Redesigning a minibinder for a HIRAN domain protein

Target, from a Methanobacteriaceae HIRAN domain-containing protein: MKEKGIYFTVNGVNHFHGIKVFKINSLMKLVKEPENNYDDEAIRVELRYAGPSGYVANSVKTVAKGSYSAGRLYDKILDVDYAKVKFIIGDAIIAKVLTNDEVDQEKSNPDSDINYI

Starting binder: NKEEKKEIIKKQKEALQQYFAILLSAMQNSDLAGASDEEIKETMDDLDEIEKIFEKVLRRILQ

Predicted starting complex, target first:
């Protein structure tokens, strides 16, 4: 039995650098923003070179089917955690949360972006 | 050489991802496919695994 993935949607990219900074298998850092005035479930997305680049989607209009909203994801991740872009479907960016073992594997690789974001 | 192999793998994975986008777009469109959230999630897991196997096969061919 394979382990089920935890997927989420990235939105808000046009307030930062747009969609083109997101590539398949790009590593991203997830940072909870409990002090966010618009959404106390906000989770910021950061990329190695671009820095802050979007947010985890948290509305029915923006969350792709099969992915978690920020609210459903919030208690499933650490205050700082990691994910990779898995699918880009038109304007929808779908990413998968790394497991703890996957994070450890990335950190063991000196070439991994995890060591620099 | 290693740089040529990396470029070939990159291009083949990009082609595979374009095909994945077509499949998932069809499933995301509830008017056409009618797939449930759970069915779409299962498909994403399967496509992620297919990509891993695809890369493994490519590396074996190119070794």
């Amino acid at each position: 039995m394979k382990e089920k993935g935890i997927y989420f949607t990235v939105n808000g990219v046009n307030h930062f650098h747009g969609i083109k900074v997101f590539k398949i298998n790009s590593l991203m850092k997830l940072v909870k923003e409990p002090e966010n005035n618009y959404d106390d479930e906000a989770i910021r997305v950061e990329l190695r070179y671009a820095g802050p680049s979007g947010y985890v989607a948290n509305s029915v209009k923006t969350v792709a089917k099969g992915s978690y909203s920020a609210g459903r994801l919030y208690d499933k991740i650490l205050d700082v955690d990691y994910a990779k872009v898995k699918f880009i479907i038109g304007d929808a960016i779908i990413a998968k949360v790394l497991t703890n073992d996957e994070v450890d594997q990335e950190k063991s690789n000196p070439d991994s972006d995890i060591n620099y974001i | 050489n290693k740089e040529e192999k990396k470029e070939i793998i990159k291009k083949q994975k990009e082609a595979l991802q374009q095909y994945f986008a077509i499949l998932l777009s069809a499933m995301q469109n509830s008017d056409l496919a009618g797939a449930s959230d759970e069915e779409i999630k299962e498909t994403m897991d399967d496509l992620d695994e297919i990509e891993k196997i695809f890369e493994k096969v490519l590396r074996r061919i190119l070794q």

The target site combines a hydrophobic patch on strands (Y7, F87, I89, I94) with I24, N25, exposed loop backbone and several lysines (K2, K4, K65, K86, K96). Two binder helices cover it. All structures and binding outcomes here are computed predictions, not measurements.

Each candidate substitutes binder residues in the current lead, initially the starting binder. Substitutions carry forward only when a candidate becomes the lead.

1. Q: In helix 2, D48 forms salt bridges with target K86 and K96, and E51 bonds to target N25 and K86. With D48->Q/E51->H, is predicted binding tightened or loosened? A: Greatly loosened, by the look of it. No reliable pose emerges, probably because the lysines lose their acidic partners.

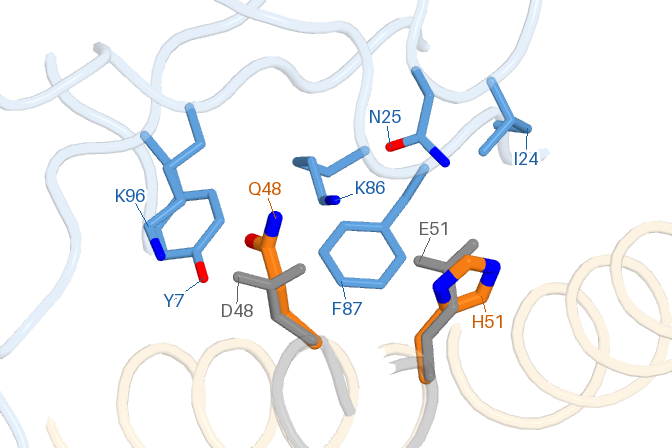
D48->Q/E51->H on the earlier pose, with old side chains gray, new ones orange, and target residues including N25, K86 and K96 blue. The close-ups each come from a single predicted structure, whose polar contacts are dashed; some don't hold up in repeat predictions, and the text doesn't count them.

2. Q: Helix 1's Q17 rests against target I24. Is predicted binding better after Q17->L, or not? A: Not better; about unchanged. Leucine also reaches target F87, but binder E38 loses its salt bridge to target K4, perhaps cancelling the gain.

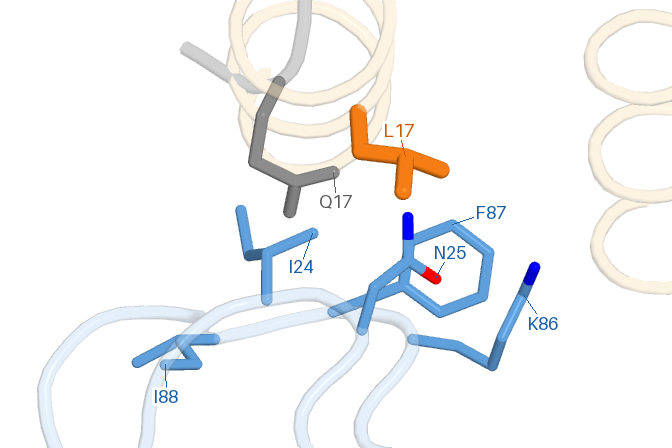
Q17->L beside target I24 and F87.

3. Q: Q17 touches target I24, helix 2's L47 touches target F87, and D48 pairs with two lysines. Could you tell me whether Q17->I/L47->A/D48->L improves predicted affinity? A: No, it drops sharply. The binder's placement becomes uncertain, plausibly through losing both charge pairing and hydrophobic bulk.

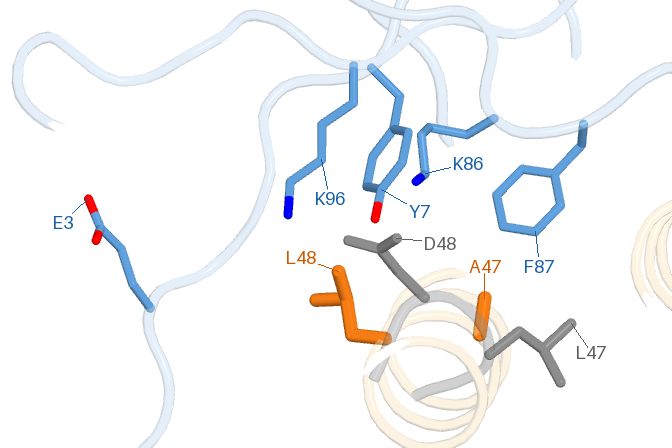
D48->L/L47->A on the earlier pose, near target K86, F87 and K96.

4. Q: In helix 1, K13 grazes target N25 and Q28 hydrogen-bonds to target K65's backbone. In helix 2, I40 touches target K65 and G66, and L47 target F87. Would swapping the current lead for K13->I/Q28->M/I40->Q/L47->Q improve our hit? A: No, a predicted setback. M28 reaches target F87 and I89, but the pose shifts and binder L24 loses both. Losing Q28's hydrogen bond may contribute.

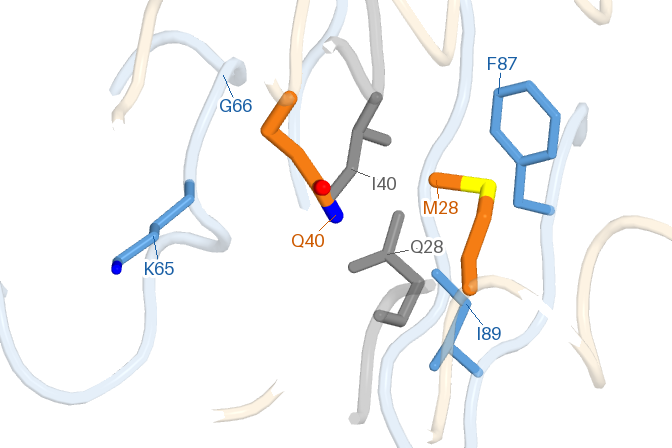
Q28->M/I40->Q near target K65, F87 and I89, with the old binder laid onto the new pose.

5. Q: Q28 bonds to target K65, loop residue S30 brushes it, and helix 2's D46 has no stable contact. Does Q28->W/S30->D/D46->W bring stronger predicted binding than the current lead's? A: No, it roughly matches. W28 keeps the backbone bond and adds target A64, I89 and A92, suggesting the bond matters more than extra packing.

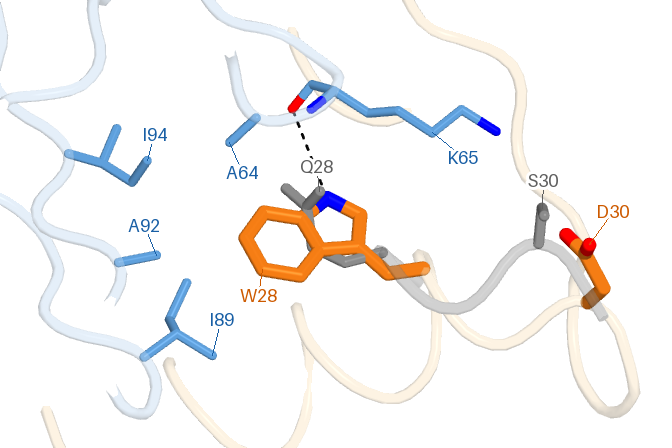
Q28->W/S30->D near target A64, K65 and I89.

6. Q: Along helix 2, D37 touches target K65, D45 hydrogen-bonds to target G5 and Y7, and D48 holds its salt bridges. With D37->R/D45->P/D48->M, is modelled binding tightened or loosened? A: Loosened considerably, it seems. The binder docks differently, with M48 against target Y7 and G66. Lost acids and a proline within the helix are plausible causes.

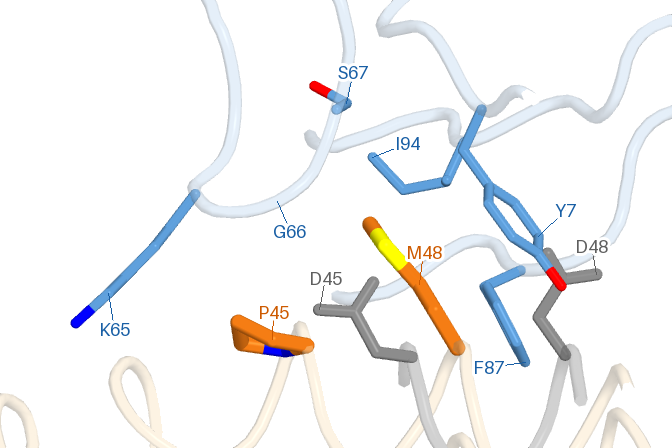
D48->M/D45->P near target Y7, K65 and G66, with the old binder laid onto the new pose.

7. Q: Q17 touches target I24, Q28 and D45 bond to target backbone, and D48 pairs with target K86 and K96. Is predicted binding better after Q17->K/Q28->H/D45->G/D48->Y, or not? A: It's far worse, with no dependable pose. Removing two acids and adding a lysine probably suits this positive surface poorly.

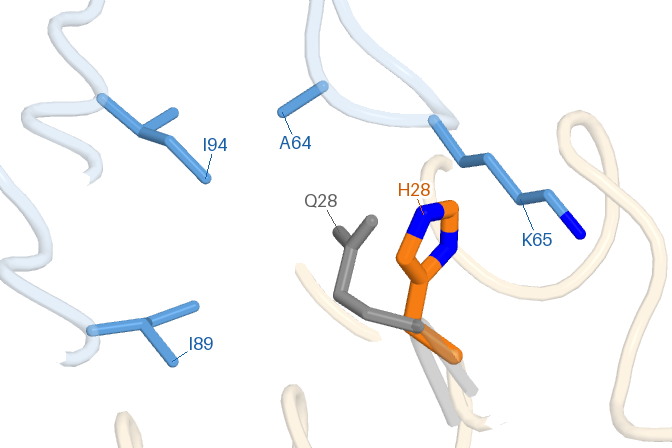
Q28->H on the earlier pose, near target A64, K65 and I89.

8. Q: Helix 2's M44 nestles among target Y7, G66, F87 and I94, while D45 bonds to target G5 and Y7. Could you say whether M44->V/D45->S improves computed affinity? A: No, it falls steeply. No convincing pose remains; the shorter side chains may be unable to reach those partners.

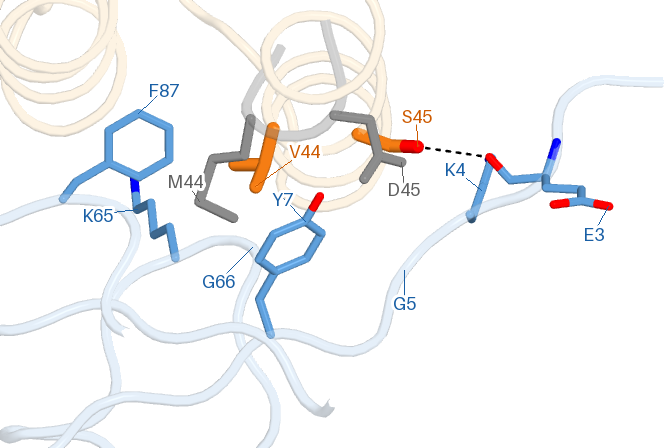
M44->V/D45->S near target G5, Y7 and F87.

9. Q: Helix 1's L24 covers target F87 and I89, Q28 bonds to target K65, and D46 lacks a partner. Would switching to L24->V/Q28->R/D46->Y improve our hit? A: No, a modelled setback. V24 keeps both contacts, but R28 touches only target A64, and binder M44 and L47 lose packing. The missing backbone bond and looser packing may be responsible.

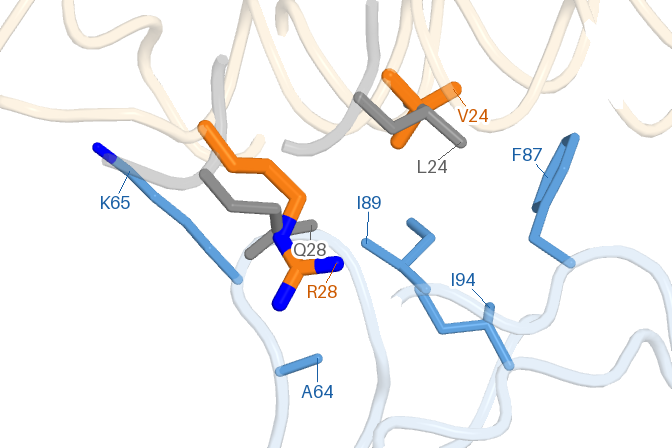
Q28->R/L24->V near target A64, K65, F87 and I89.

10. Q: L24 and L47 both lie against target F87, with L24 also on target I89. Does L24->P/L47->V bring stronger binding in the prediction? A: No, it weakens. Both still touch F87, but P24 misses I89. Smaller side chains likely cover the patch less well, and proline may strain helix 1.

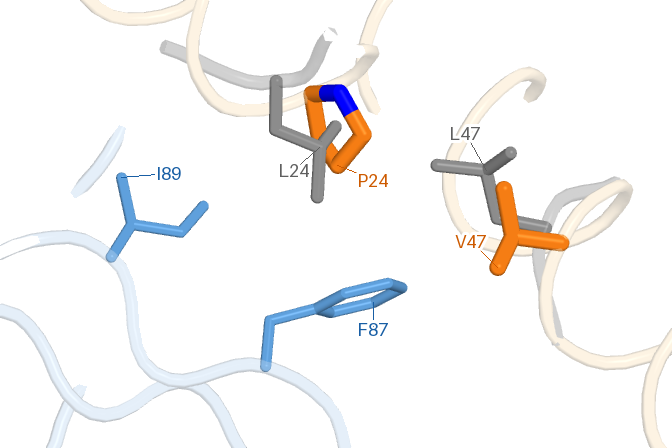
L24->P/L47->V beside target F87 and I89.

11. Q: K13 skims target N25, L24 covers the hydrophobic patch, and Q28 and D45 bond to target backbone. With K13->Y/L24->S/Q28->A/D45->Q, is predicted binding tightened or loosened? A: Much loosened, apparently. The binder finds no clear placement, perhaps because both helices give up anchors together.

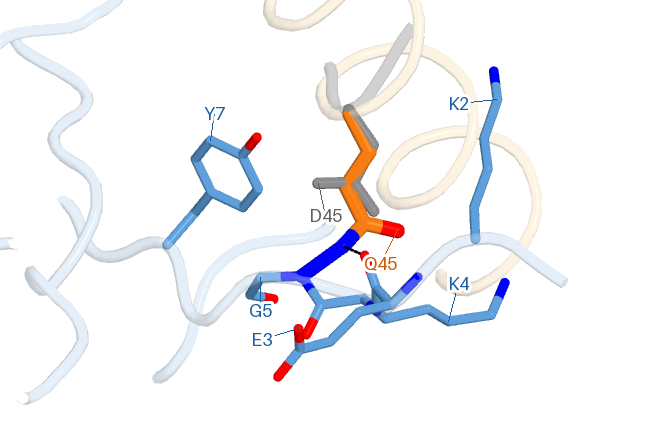
D45->Q near target K4, G5 and Y7.

12. Q: Q17 touches target I24, L24 meets target F87 and I89, and helix 2's K41 brushes the area around target G5 and Y7. Is modelled binding better after Q17->V/L24->F/K41->W, or not? A: It's worse. F24 adds target I94 and W41 gains packing and a backbone bond, though binder Q28 loses packing against target K65. These contacts don't readily explain the decline.

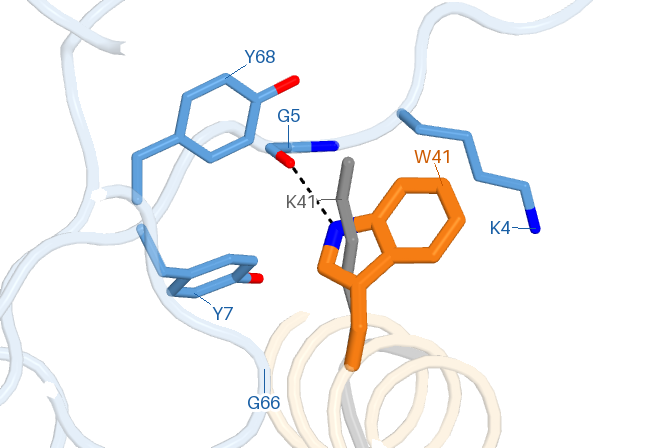
K41->W among target K4, G5, Y7 and G66.

13. Q: I40 lies against target K65 and G66, while K41 only grazes the target. Could you tell me whether I40->V/K41->Q improves predicted affinity? A: Yes, it improves, and this becomes the current lead. V40 keeps its partners, Q41 bonds to target G5's backbone and touches Y7, and binder A35 gains a backbone bond to target K65. The pair may allow closer seating.

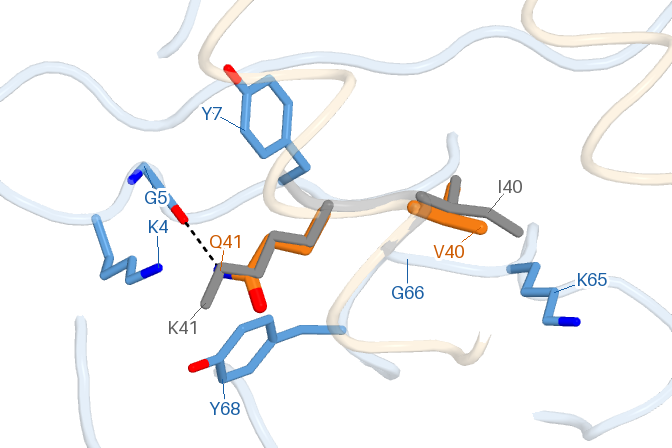
K41->Q/I40->V near target G5, Y7, K65 and G66.

14. Q: Q28 bonds to target K65, V40 touches target K65 and G66, and helix 2's R60 has no lasting contact. Would adopting Q28->N/V40->T/R60->K improve our hit? A: No, a setback is predicted. T40 retains its contacts, but N28 loses the backbone bond and target A64, probably because asparagine is too short.

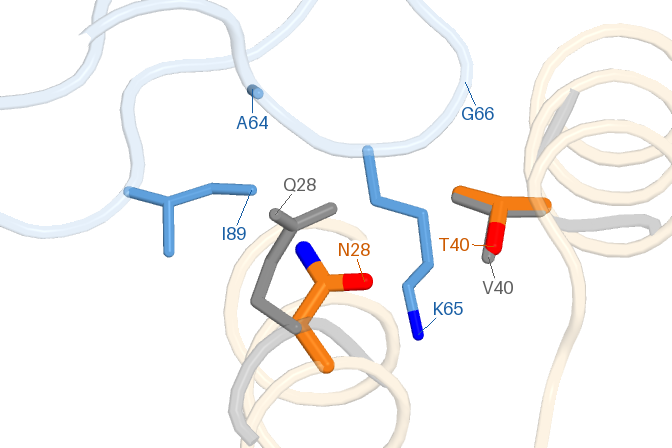
V40->T/Q28->N near target A64, K65 and G66.

15. Q: Q17 still sits against target I24. Does Q17->W bring stronger computed binding than the current lead's? A: Yes, and this candidate takes the lead. Tryptophan touches the same I24, perhaps covering more of it than glutamine or leucine can. Binder K52 also no longer sits near the like-charged target K96.

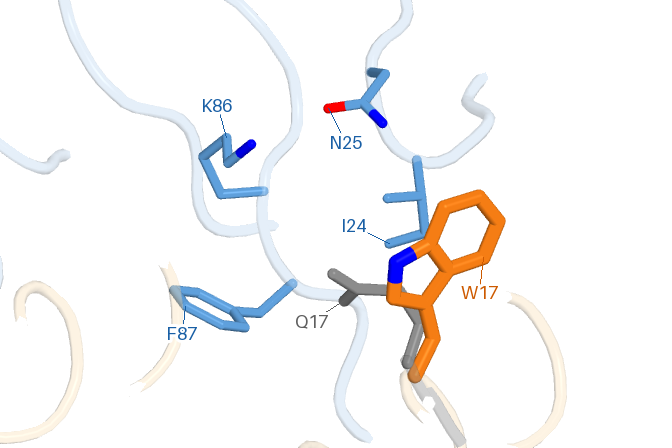
Q17->W beside target I24 and F87.

16. Q: W17 touches target I24, loop residue A33 has no regular partner, and D37 now bonds to target G66's backbone. With W17->H/A33->S/D37->P, is predicted binding tightened or loosened? A: Tightened, by the look of it, giving a new lead. H17 keeps I24 and bonds to target K86's backbone, while P37 touches target K65. That bond may help, as may proline's fit near the start of a helix.

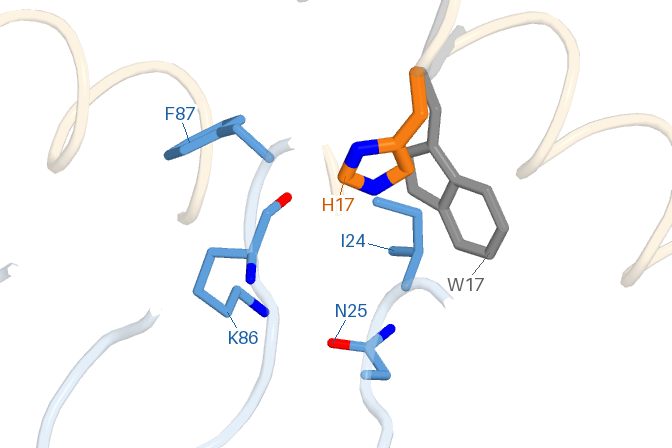
W17->H beside target I24 and K86.

17. Q: In helix 1, K2 has no stable contact, K13 and S25 graze target N25 and I89 respectively, and F20 rests on target F87. Is predicted binding better after K2->E/K13->M/F20->S/S25->T, or not? A: Better, yes, and this becomes the lead. S20 still touches F87 and binder Q28 reaches I89, though H17's hydrogen bond disappears. Reduced positive charge may help, but no substitution can be singled out.

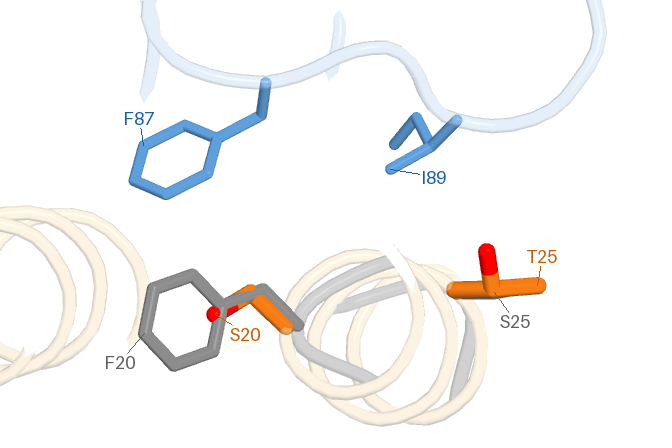
F20->S/S25->T beside target F87 and I89.

18. Q: In helix 2, Q41 bonds to target G5, E49 pairs with target K2, and E51 engages target N25 and K86. Could you say whether Q41->M/E49->L/E51->S improves expected affinity? A: No, it plunges. No trustworthy pose is found, likely reflecting lost salt bridges and hydrogen bonds.

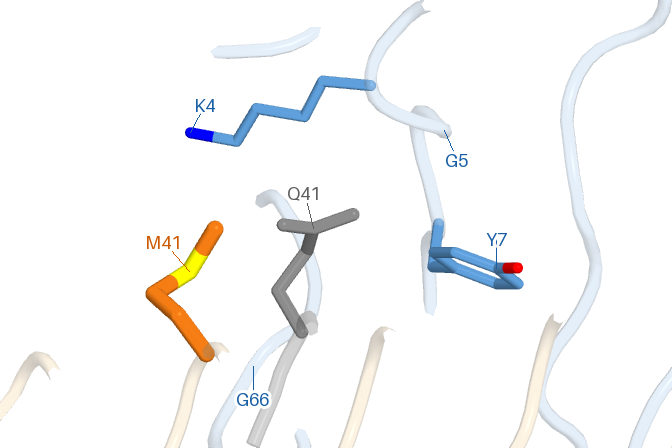
Q41->M on the earlier pose, near target K4, G5 and G66.

19. Q: P37 leans on target K65. Would swapping the current lead for P37->K improve our hit? A: No, it's predicted to be a lateral change. Lysine keeps that contact, although binder E49 loses its salt bridge to target K2. The position seems tolerant.

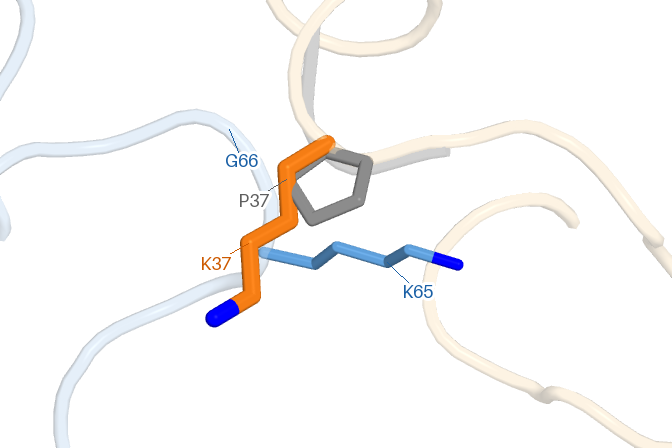
P37->K beside target K65 and G66.

The best design is candidate 17: NEEEKKEIIKKQMEALHQYSAILLTAMQNSDLSGASPEEVQETMDDLDEIEKIFEKVLRRILQ

It carries K2->E/K13->M/Q17->H/F20->S/S25->T/A33->S/D37->P/I40->V/K41->Q and is predicted to bind far better than the start, with a confidently modelled interface.

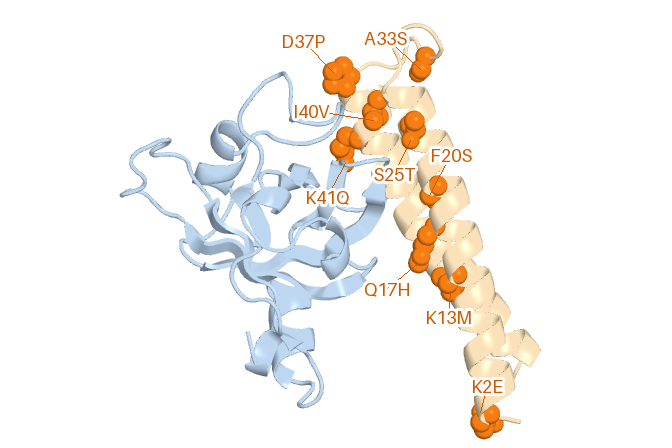
The final complex, with the target pale blue, the binder pale orange and side chains that differ from the start as orange spheres.

The predictions favor an acidic helix 2 beside a hydrophobic center. Binder D48 and E51 pair with target lysines, D45 bonds to target G5 and Y7, and binder L24, M44 and L47 cover target F87. Every candidate altering any of these six fares worse, though always with several substitutions at once.

Around that center, the predictions favor a side chain at binder position 28 that can hydrogen-bond to target K65's backbone, as glutamine and tryptophan do, an aromatic ring at 17 against target I24, and V40 together with Q41. Binder position 37 accepts proline or lysine, and 20 need not be aromatic. They argue against removing the interface acids, shrinking the side chains at 24, 44 and 47, placing proline at 24 or 45, or assuming that extra bulk will help.